The target is an endonuclease from Wellingtonvirus, possibly one domain of the full protein.

Target sequence: MFANSVVSAETLTFFQTRTSKQLAEGGVIDIPMVPVIEAFAQLPSIATVLCCAGHVRVENGKRRTRTPHHIMFVVDANGYKTLERLYCLWQETEHADAVMLSVSRLLHMRESGFKGYYPIWKFQFTQRPEPEVIERLCRTWVKIAKTCKE

Starting binder, a 73-residue minibinder: RYVKAKDFTADLMKDHAGDSVLHIQFRHRRGMPDEMYAVLTDDQLSTYLDGSKDELKSLAEDFIEHFNNEFYN

The predicted pose of the binder on its target:
């Protein structure tokens, strides 16, 4: 496991607490994503940070992805097994060719000042996020996350 | 707000705490990541929403500088 791809347990707890508060209060997480993020919250050593069900825009009469369906999250040192299993379970679905897993950088100055960047992981899907695609992806996410919890 | 420039795109989103997060995707820049995310301060958000093109460019350069400092220091 690469040390620069994980966060500390303290940082994980910070993001877990923020997500739990938002789930209780509502309003920021896209409605179709709520059961997905709730299921994700039961997984060990992973904390979601942001997500989007997906948005389509119309350009010159053509429907294009504005924002792909995605979930972004952090993992601590123990979370690699969970992450690997989530990816492997997606490979067993009809979405295997569409799912992408990557790591990026989140700069968060409010929490720890200028030294507070975090490796942030992303599951992203290449399908255009029409409502029926969003529904299928969210249903599959809930199934996968519950299986991974076992 | 979505911004498309020659060297990058930027889009605004919300994290699970309601903070504003800028998603920046870079194009054709050697030594830079493909993308980064930055939780904006209130001042940075105001600059993104209401700023001139020069102010937006300066904001993007500040984030690039922070990334380089974290990576090389």
């Amino acid at each position: 496991m690469f040390a620069n791809s994980v966060v500390s347990a303290e940082t994980l707890t910070f993001f877990q607490t923020r997500t739990s508060k938002q789930l209780a209060e509502g309003g920021v997480i896209d409605i179709p994503m709520v059961p997905v993020i709730e299921a994700f919250a039961q997984l060990p050593s992973i904390a979601t940070v942001l997500c989007c069900a997906g948005h389509v825009r119309v350009e010159n009469g053509k429907r294009r992805t504005r924002t792909p369906h995605h979930i972004m999250f952090v993992v601590d040192a123990n979370g690699y097994k969970t992450l690997e299993r989530l990816y492997c379970l997606w490979q067993e679905t009809e979405h295997a060719d569409a799912v992408m897993l990557s790591v990026s950088r989140l700069l968060h100055m409010r929490e720890s000042g200028f030294k507070g960047y975090y490796p942030i992981w992303k599951f992203q899907f290449t399908q255009r996020p029409e409502p029926e695609v969003i529904e299928r992806l969210c249903r599959t996410w809930v199934k996968i996350a519950k299986t991974c919890k076992e | 707000r979505y911004v498309k420039a020659k060297d990058f795109t930027a889009d605004l989103m919300k994290d699970h705490a309601g903070d504003s997060v800028l998603h920046i995707q870079f194009r054709h820049r050697r030594g830079m990541p493909d993308e980064m995310y930055a939780v904006l301060t209130d001042d940075q958000l105001s600059t993104y929403l209401d700023g001139s093109k020069d102010e937006l460019k300066s904001l993007a350069e500040d984030f690039i500088e922070h990334f380089n400092n974290e990576f090389y220091n």

Every structure described here is a computer model, and every effect on binding is a computed interface score rather than an experimental result.

The first variant combined p.Leu40Ala + p.Phe67Tyr. It underperformed the starting design in silico, and neither replacement was carried forward. Leu40 sits in the loop after the binder's fourth strand, where its backbone hydrogen-bonded to the target's Arg110. Phe67, on the second helix, made only slight contact with the target's Arg105. The variant's modelled pose was too uncertain to show what replaced those contacts. Alanine gives up most of leucine's greasy surface and tyrosine adds a polar hydroxyl, but the two changes came together, so neither can be singled out for the loss.

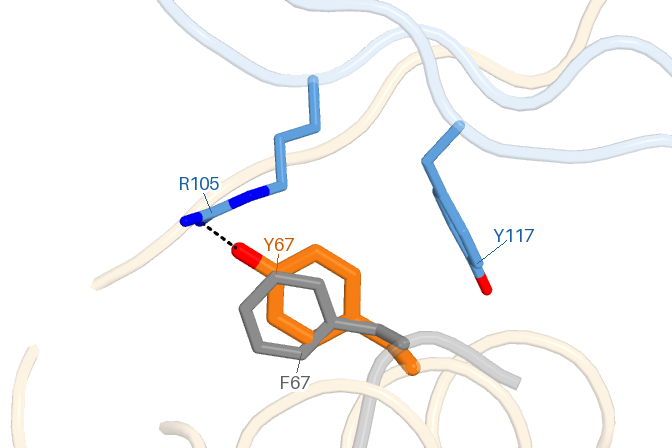
Close-up of p.Phe67Tyr, with the target's Arg105 and Tyr117. Here and below, any dashes link polar atoms that lie close in one sampled model; the description keeps to bonds found in a majority of the models.

Next came p.Asp42Tyr, at the start of the binder's first helix. This replacement was expected to hurt, so the starting design stayed in place. Asp42 had formed a salt bridge with the target's Arg110. Tyrosine is uncharged and cannot restore that pairing, which probably contributed to the drop, although the new side chain's position could not be modelled reliably.

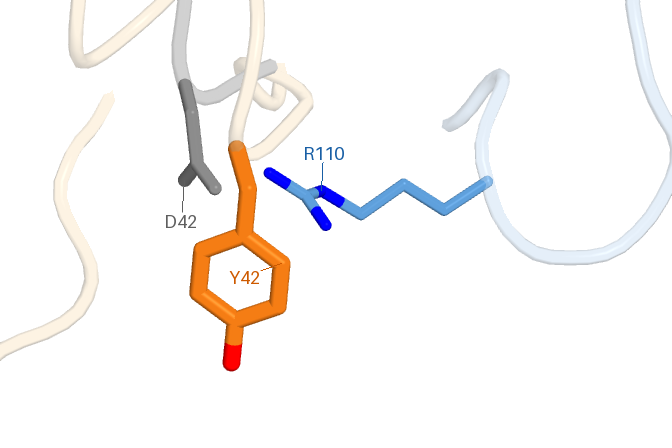
Close-up of p.Asp42Tyr laid onto the earlier design's pose, with the target's Arg110.

The following variant carried p.Glu35Leu, on the fourth strand. The modelled interface deteriorated, and the replacement was dropped. Glu35 had done two jobs: its side chain formed a salt bridge with the target's Lys122, and its backbone hydrogen-bonded to the target's Ser104, which it also packed against. Leucine has no charge to offer a lysine, a likely reason for the poorer prediction. No dependable pose was available to show whether the backbone bond survived.

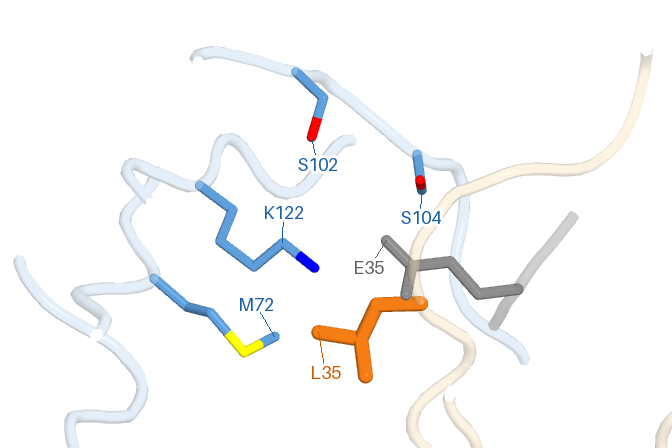
Close-up of p.Glu35Leu, with the target's Met72, Ser102, Ser104 and Lys122.

One residue along the same strand, the next variant carried p.Met36Phe. It outperformed the starting design in silico by a wide margin and became the best design so far. Met36 had rested against the target's Leu107, whereas Phe36 packed against the target's Arg105. An aromatic ring is a good partner for a positively charged arginine, which may explain part of the gain. The surroundings shifted too: the binder's Val39 gained contact with the target's Leu106, and His66 exchanged its packing on Met109 for packing and a hydrogen bond with Tyr117. Leu40's backbone bond to Arg110 disappeared, evidently a tolerable loss in the model.

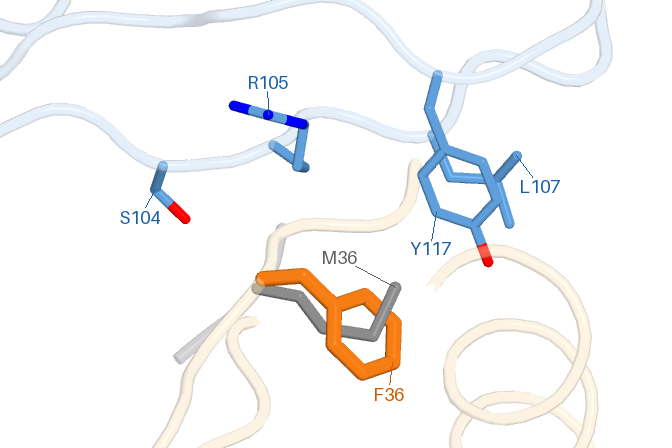
Close-up of p.Met36Phe, with the target's Ser104, Arg105, Leu107 and Tyr117.

With Phe36 in place, p.Asp15Lys was tried on the second strand. It was expected to hurt badly, and Asp15 was kept. That aspartate formed a salt bridge with the target's Arg18 and lay against Val49 and Leu50. Lysine reverses the charge, so attraction to Arg18 would probably become repulsion. The variant's own pose was not reliable enough to confirm this.

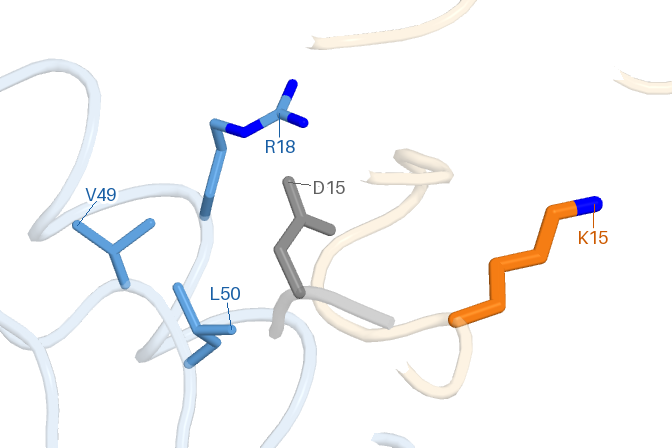
Close-up of p.Asp15Lys laid onto the earlier design's pose, with the target's Arg18, Val49 and Leu50.

The next replacement, p.Leu56Ala, was on the second helix at a position with no lasting contact with the target. The modelled interface deteriorated sharply, and Leu56 stayed. Alanine touched nothing on the target either, but other binder residues moved: Phe63 shifted from the target's Leu107 to Met109, and His66 lost both its hydrogen bond to Tyr117 and its packing there. A smaller hydrophobic side chain may support the helix less well, making this an indirect effect.

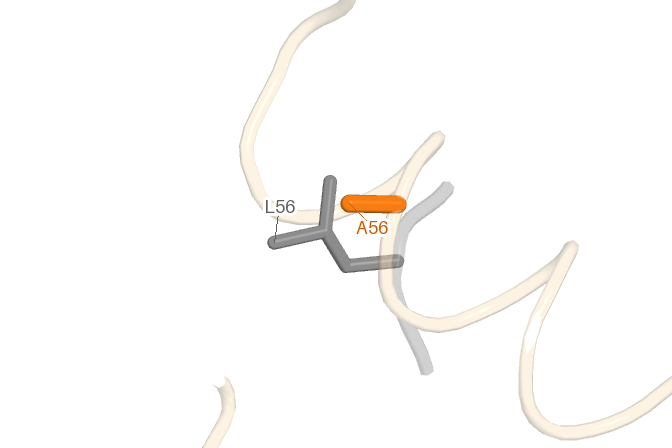
Close-up of p.Leu56Ala, where no target residue is close enough to be drawn.

The variant after that carried p.Ala17Gly, in the loop between the second and third strands. It outperformed the best design so far in silico, so Gly17 joined Phe36. Ala17 had packed against the target's Arg18, and glycine, lacking a side chain, kept only a trace of that contact. His66 gained packing on the target's Phe114, while His16 lost a hydrogen bond to Thr19. This mixed exchange does not clearly explain the improvement. Glycine's greater backbone freedom may suit the loop, but the contacts cannot confirm that.

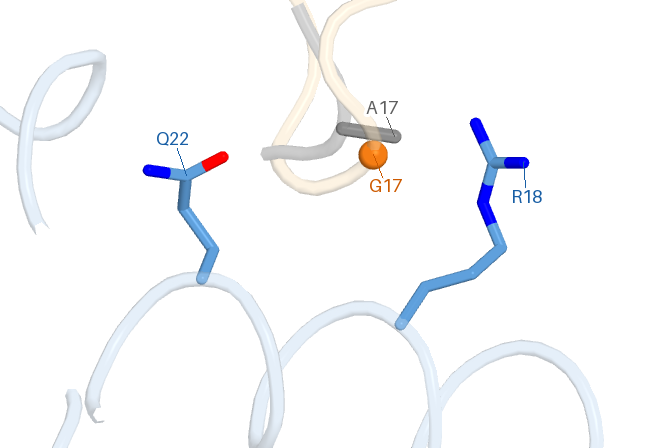
Close-up of p.Ala17Gly, with the target's Arg18 and Gln22.

On the neighbouring third strand, p.Asp19Tyr was tried. It underperformed in silico by a large margin, and Asp19 was retained. The aspartate had formed a salt bridge with the target's Arg18, while Tyr19 had no stable partner on the target. Loss of the negative charge is the simplest explanation. Nearby contacts weakened as well: Met13 came away from the target's Leu50, Asp15 from Val49 and His16 from Ile37. Phe36 gained packing on Leu107, which evidently did not compensate.

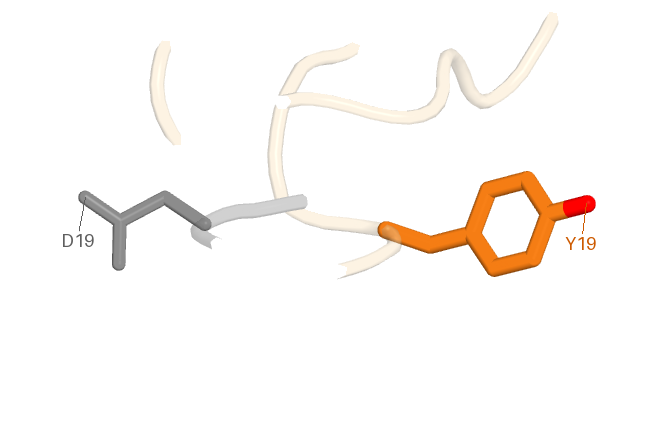
Close-up of p.Asp19Tyr with the old binder laid onto the new pose, where no target residue is close enough to be drawn.

p.Leu56Ala then came up again, this time in the design carrying both Phe36 and Gly17. The predicted effect was again strongly unfavorable, and Leu56 remained. As before, neither side chain met the target directly. Phe63 and Ala38 lost their packing on the target's Leu107, and His66 lost its hydrogen bond to Tyr117. New contacts from Thr41 to Arg110 and from His66 to Met109 did not make up for this. The repeat fits the idea that Leu56 supports the binder's own structure.

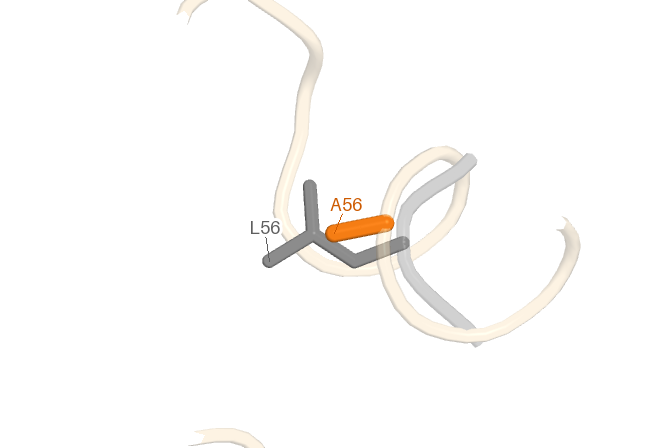
Close-up of p.Leu56Ala in the later design, where no target residue is close enough to be drawn.

Also on the second helix, the next variant carried p.His66Leu. The modelled interface deteriorated, so His66 stayed. The histidine had hydrogen-bonded to the target's Tyr117 and packed against both Tyr117 and Phe114, whereas leucine kept only a faint contact with Tyr117. Leucine's side chain cannot form a hydrogen bond, which probably matters here. Two contacts elsewhere were also lost: Asp11's salt bridge with the target's Arg66 and Phe36's packing on Arg105.

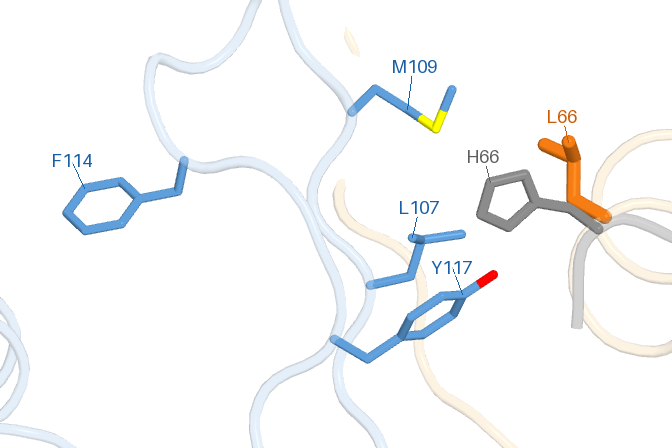
Close-up of p.His66Leu, with the target's Leu107, Met109, Phe114 and Tyr117.

Back on the fourth strand, p.Val39Arg was tested. It was expected to hurt, and Val39 was kept. The backbone pairing with the target's Leu107 survived, but the valine's packing on His108 did not. Arginine also brought a positive charge near the target's Arg18, and that repulsion is a plausible cause. Around it, Phe36 moved from Arg105 to Leu107, Phe67 gained contact with Leu107, Ala38 lost contact with that same residue, and Glu35 lost its backbone bond to Ser104.

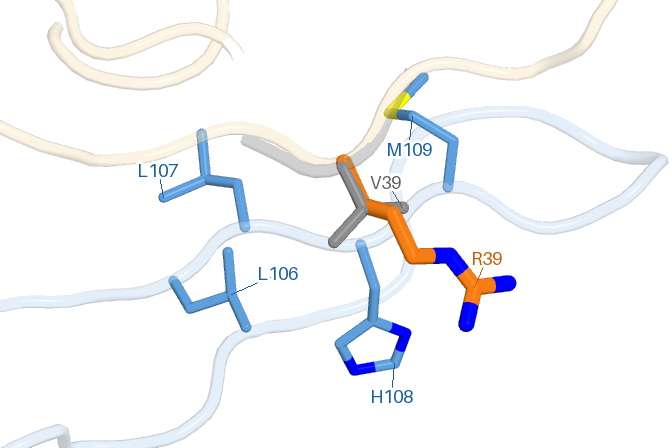
Close-up of p.Val39Arg, with the target's Leu106, Leu107, His108 and Met109.

The next variant carried p.Tyr2Lys, on the binder's first strand. It underperformed the best design so far by a large margin in silico, and Tyr2 stayed. The tyrosine had only grazed the target's Arg66, but lysine placed a like charge close to it, so repulsion is the likely problem. Phe36 also lost its packing on Arg105, while His16 regained a hydrogen bond to Thr19.

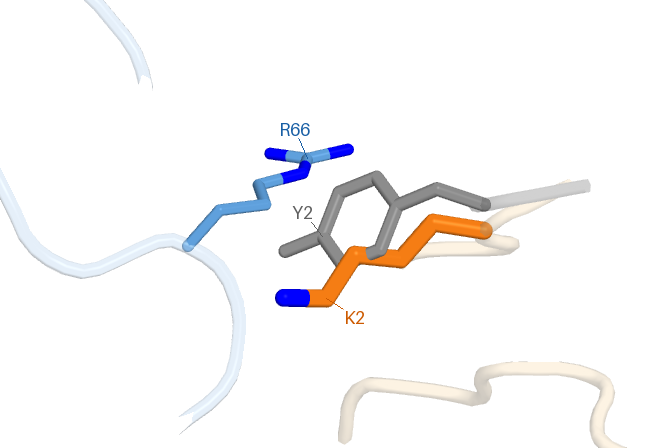
Close-up of p.Tyr2Lys, with the target's Arg66.

Then p.Arg27Lys + p.Phe67His were tried together. The pair was expected to hurt, and neither replacement was kept. Arg27, on the third strand, had no stable contact with the target, and nor did Lys27. Phe67 had packed against the target's Arg105 and Tyr117, with its backbone bonded to Tyr117. His67 instead hydrogen-bonded to Arg105 and packed against Arg105 and Leu107, losing its contacts with Tyr117. Histidine is smaller and more polar than phenylalanine, which may suit this spot less well, but the paired design leaves each replacement's share unknown.

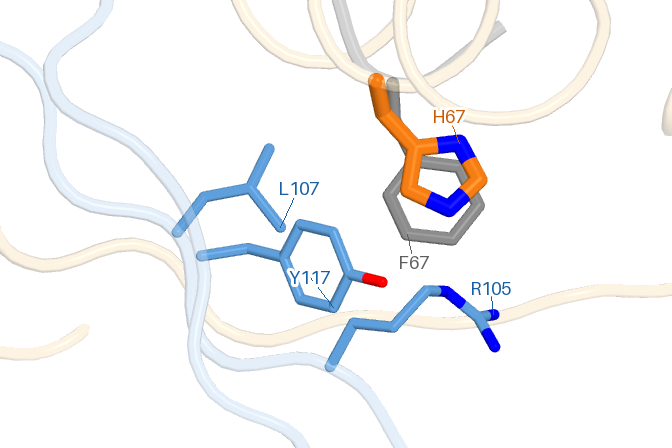
Close-up of p.Phe67His, with the target's Arg105, Leu107 and Tyr117.

A milder change followed on the fourth strand: p.Ala38Val. Its predicted effect was essentially neutral, so Ala38 was left in place. Both side chains packed against the target's Leu107. Valine is somewhat larger, but any benefit may have been offset when Phe63 lost its own contact with Leu107.

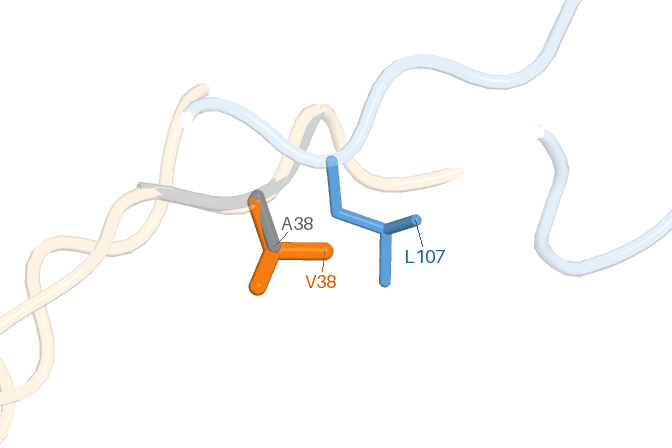
Close-up of p.Ala38Val, with the target's Leu107.

The next variant joined p.Gln44Glu, on the first helix, with p.Ala60Val, on the second. The modelled interface improved, and both replacements were carried forward. Gln44 had packed against the target's Met109, while Glu44 formed a salt bridge with Lys115. Position 60 touched nothing on the target before or after. The new charge pairing is a reasonable explanation, but Val60 may have contributed too. The gain came despite the loss of Asp11's salt bridge with Arg66 and His66's packing on Phe114.

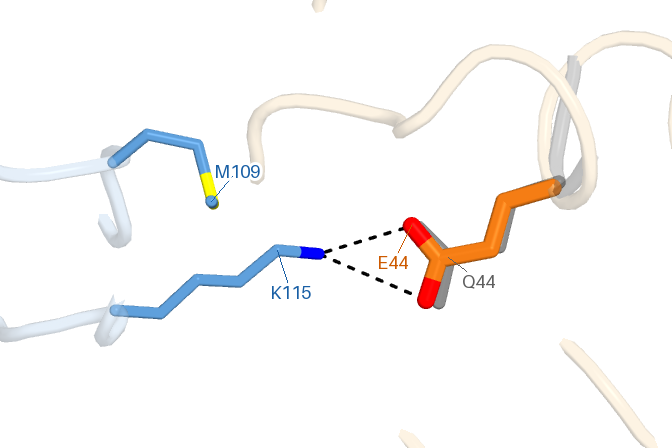
Close-up of p.Gln44Glu, with the target's Met109 and Lys115.

Near the end of the second helix, p.Phe71Trp was tested on that design. It underperformed in silico, and Phe71 was retained. Phenylalanine had packed against both Arg105 and Tyr117 of the target, while tryptophan kept only the Arg105 contact. The bulkier ring may fit less well beside Tyr117.

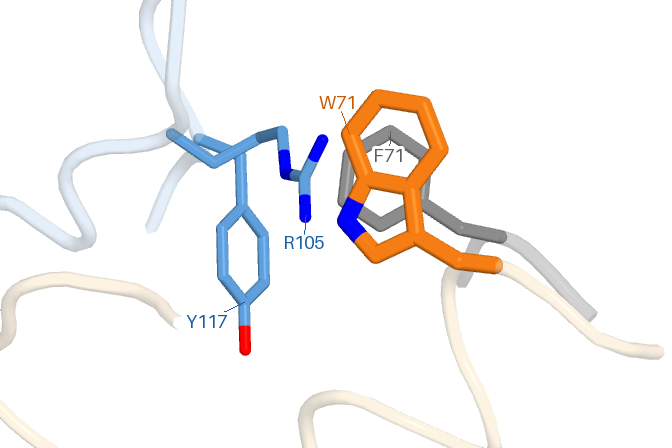
Close-up of p.Phe71Trp, with the target's Arg105 and Tyr117.

The best design overall therefore carried p.Ala17Gly + p.Met36Phe + p.Gln44Glu + p.Ala60Val, and its predicted interface was far better than that of the starting design.

Final binder sequence: RYVKAKDFTADLMKDHGGDSVLHIQFRHRRGMPDEFYAVLTDDELSTYLDGSKDELKSLVEDFIEHFNNEFYN

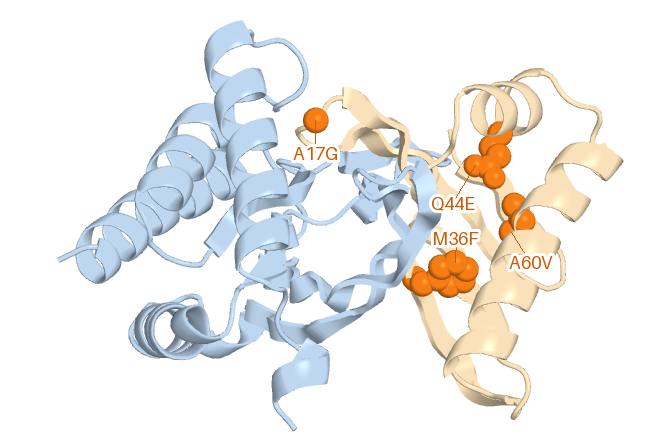
The whole final complex, with the target in pale blue, the binder in pale orange and the side chains that differ from the start as orange spheres.

Taken together, the predictions favored a binder that answers this target's positive charges with acids. Asp15 and Asp19 faced the target's Arg18, and Glu35 faced Lys122; every replacement tried at these positions was predicted to hurt. Glu44 probably helps by pairing with Lys115, though it arrived with Val60. An acid at position 42 also looked preferable to tyrosine, even though its salt bridge with Arg110 was not part of the final modelled interface. Added positive charge is best avoided near Arg18 and Arg66, as the variants at positions 15, 39 and 2 suggested.

The fourth strand and second helix carried much of the remaining interface. Position 36 favored an aromatic phenylalanine beside Arg105, position 39 a small hydrophobic valine, and position 38 accepted either alanine or valine. On the helix, position 66 favored a histidine able to hydrogen-bond to Tyr117, and position 71 favored phenylalanine over tryptophan. Phenylalanine also looked preferable at position 67, but less certainly, since both alternatives were tested alongside other changes. Away from the contacts, Leu56 should stay large and hydrophobic, and the loop at position 17 favored glycine, for reasons the model leaves open.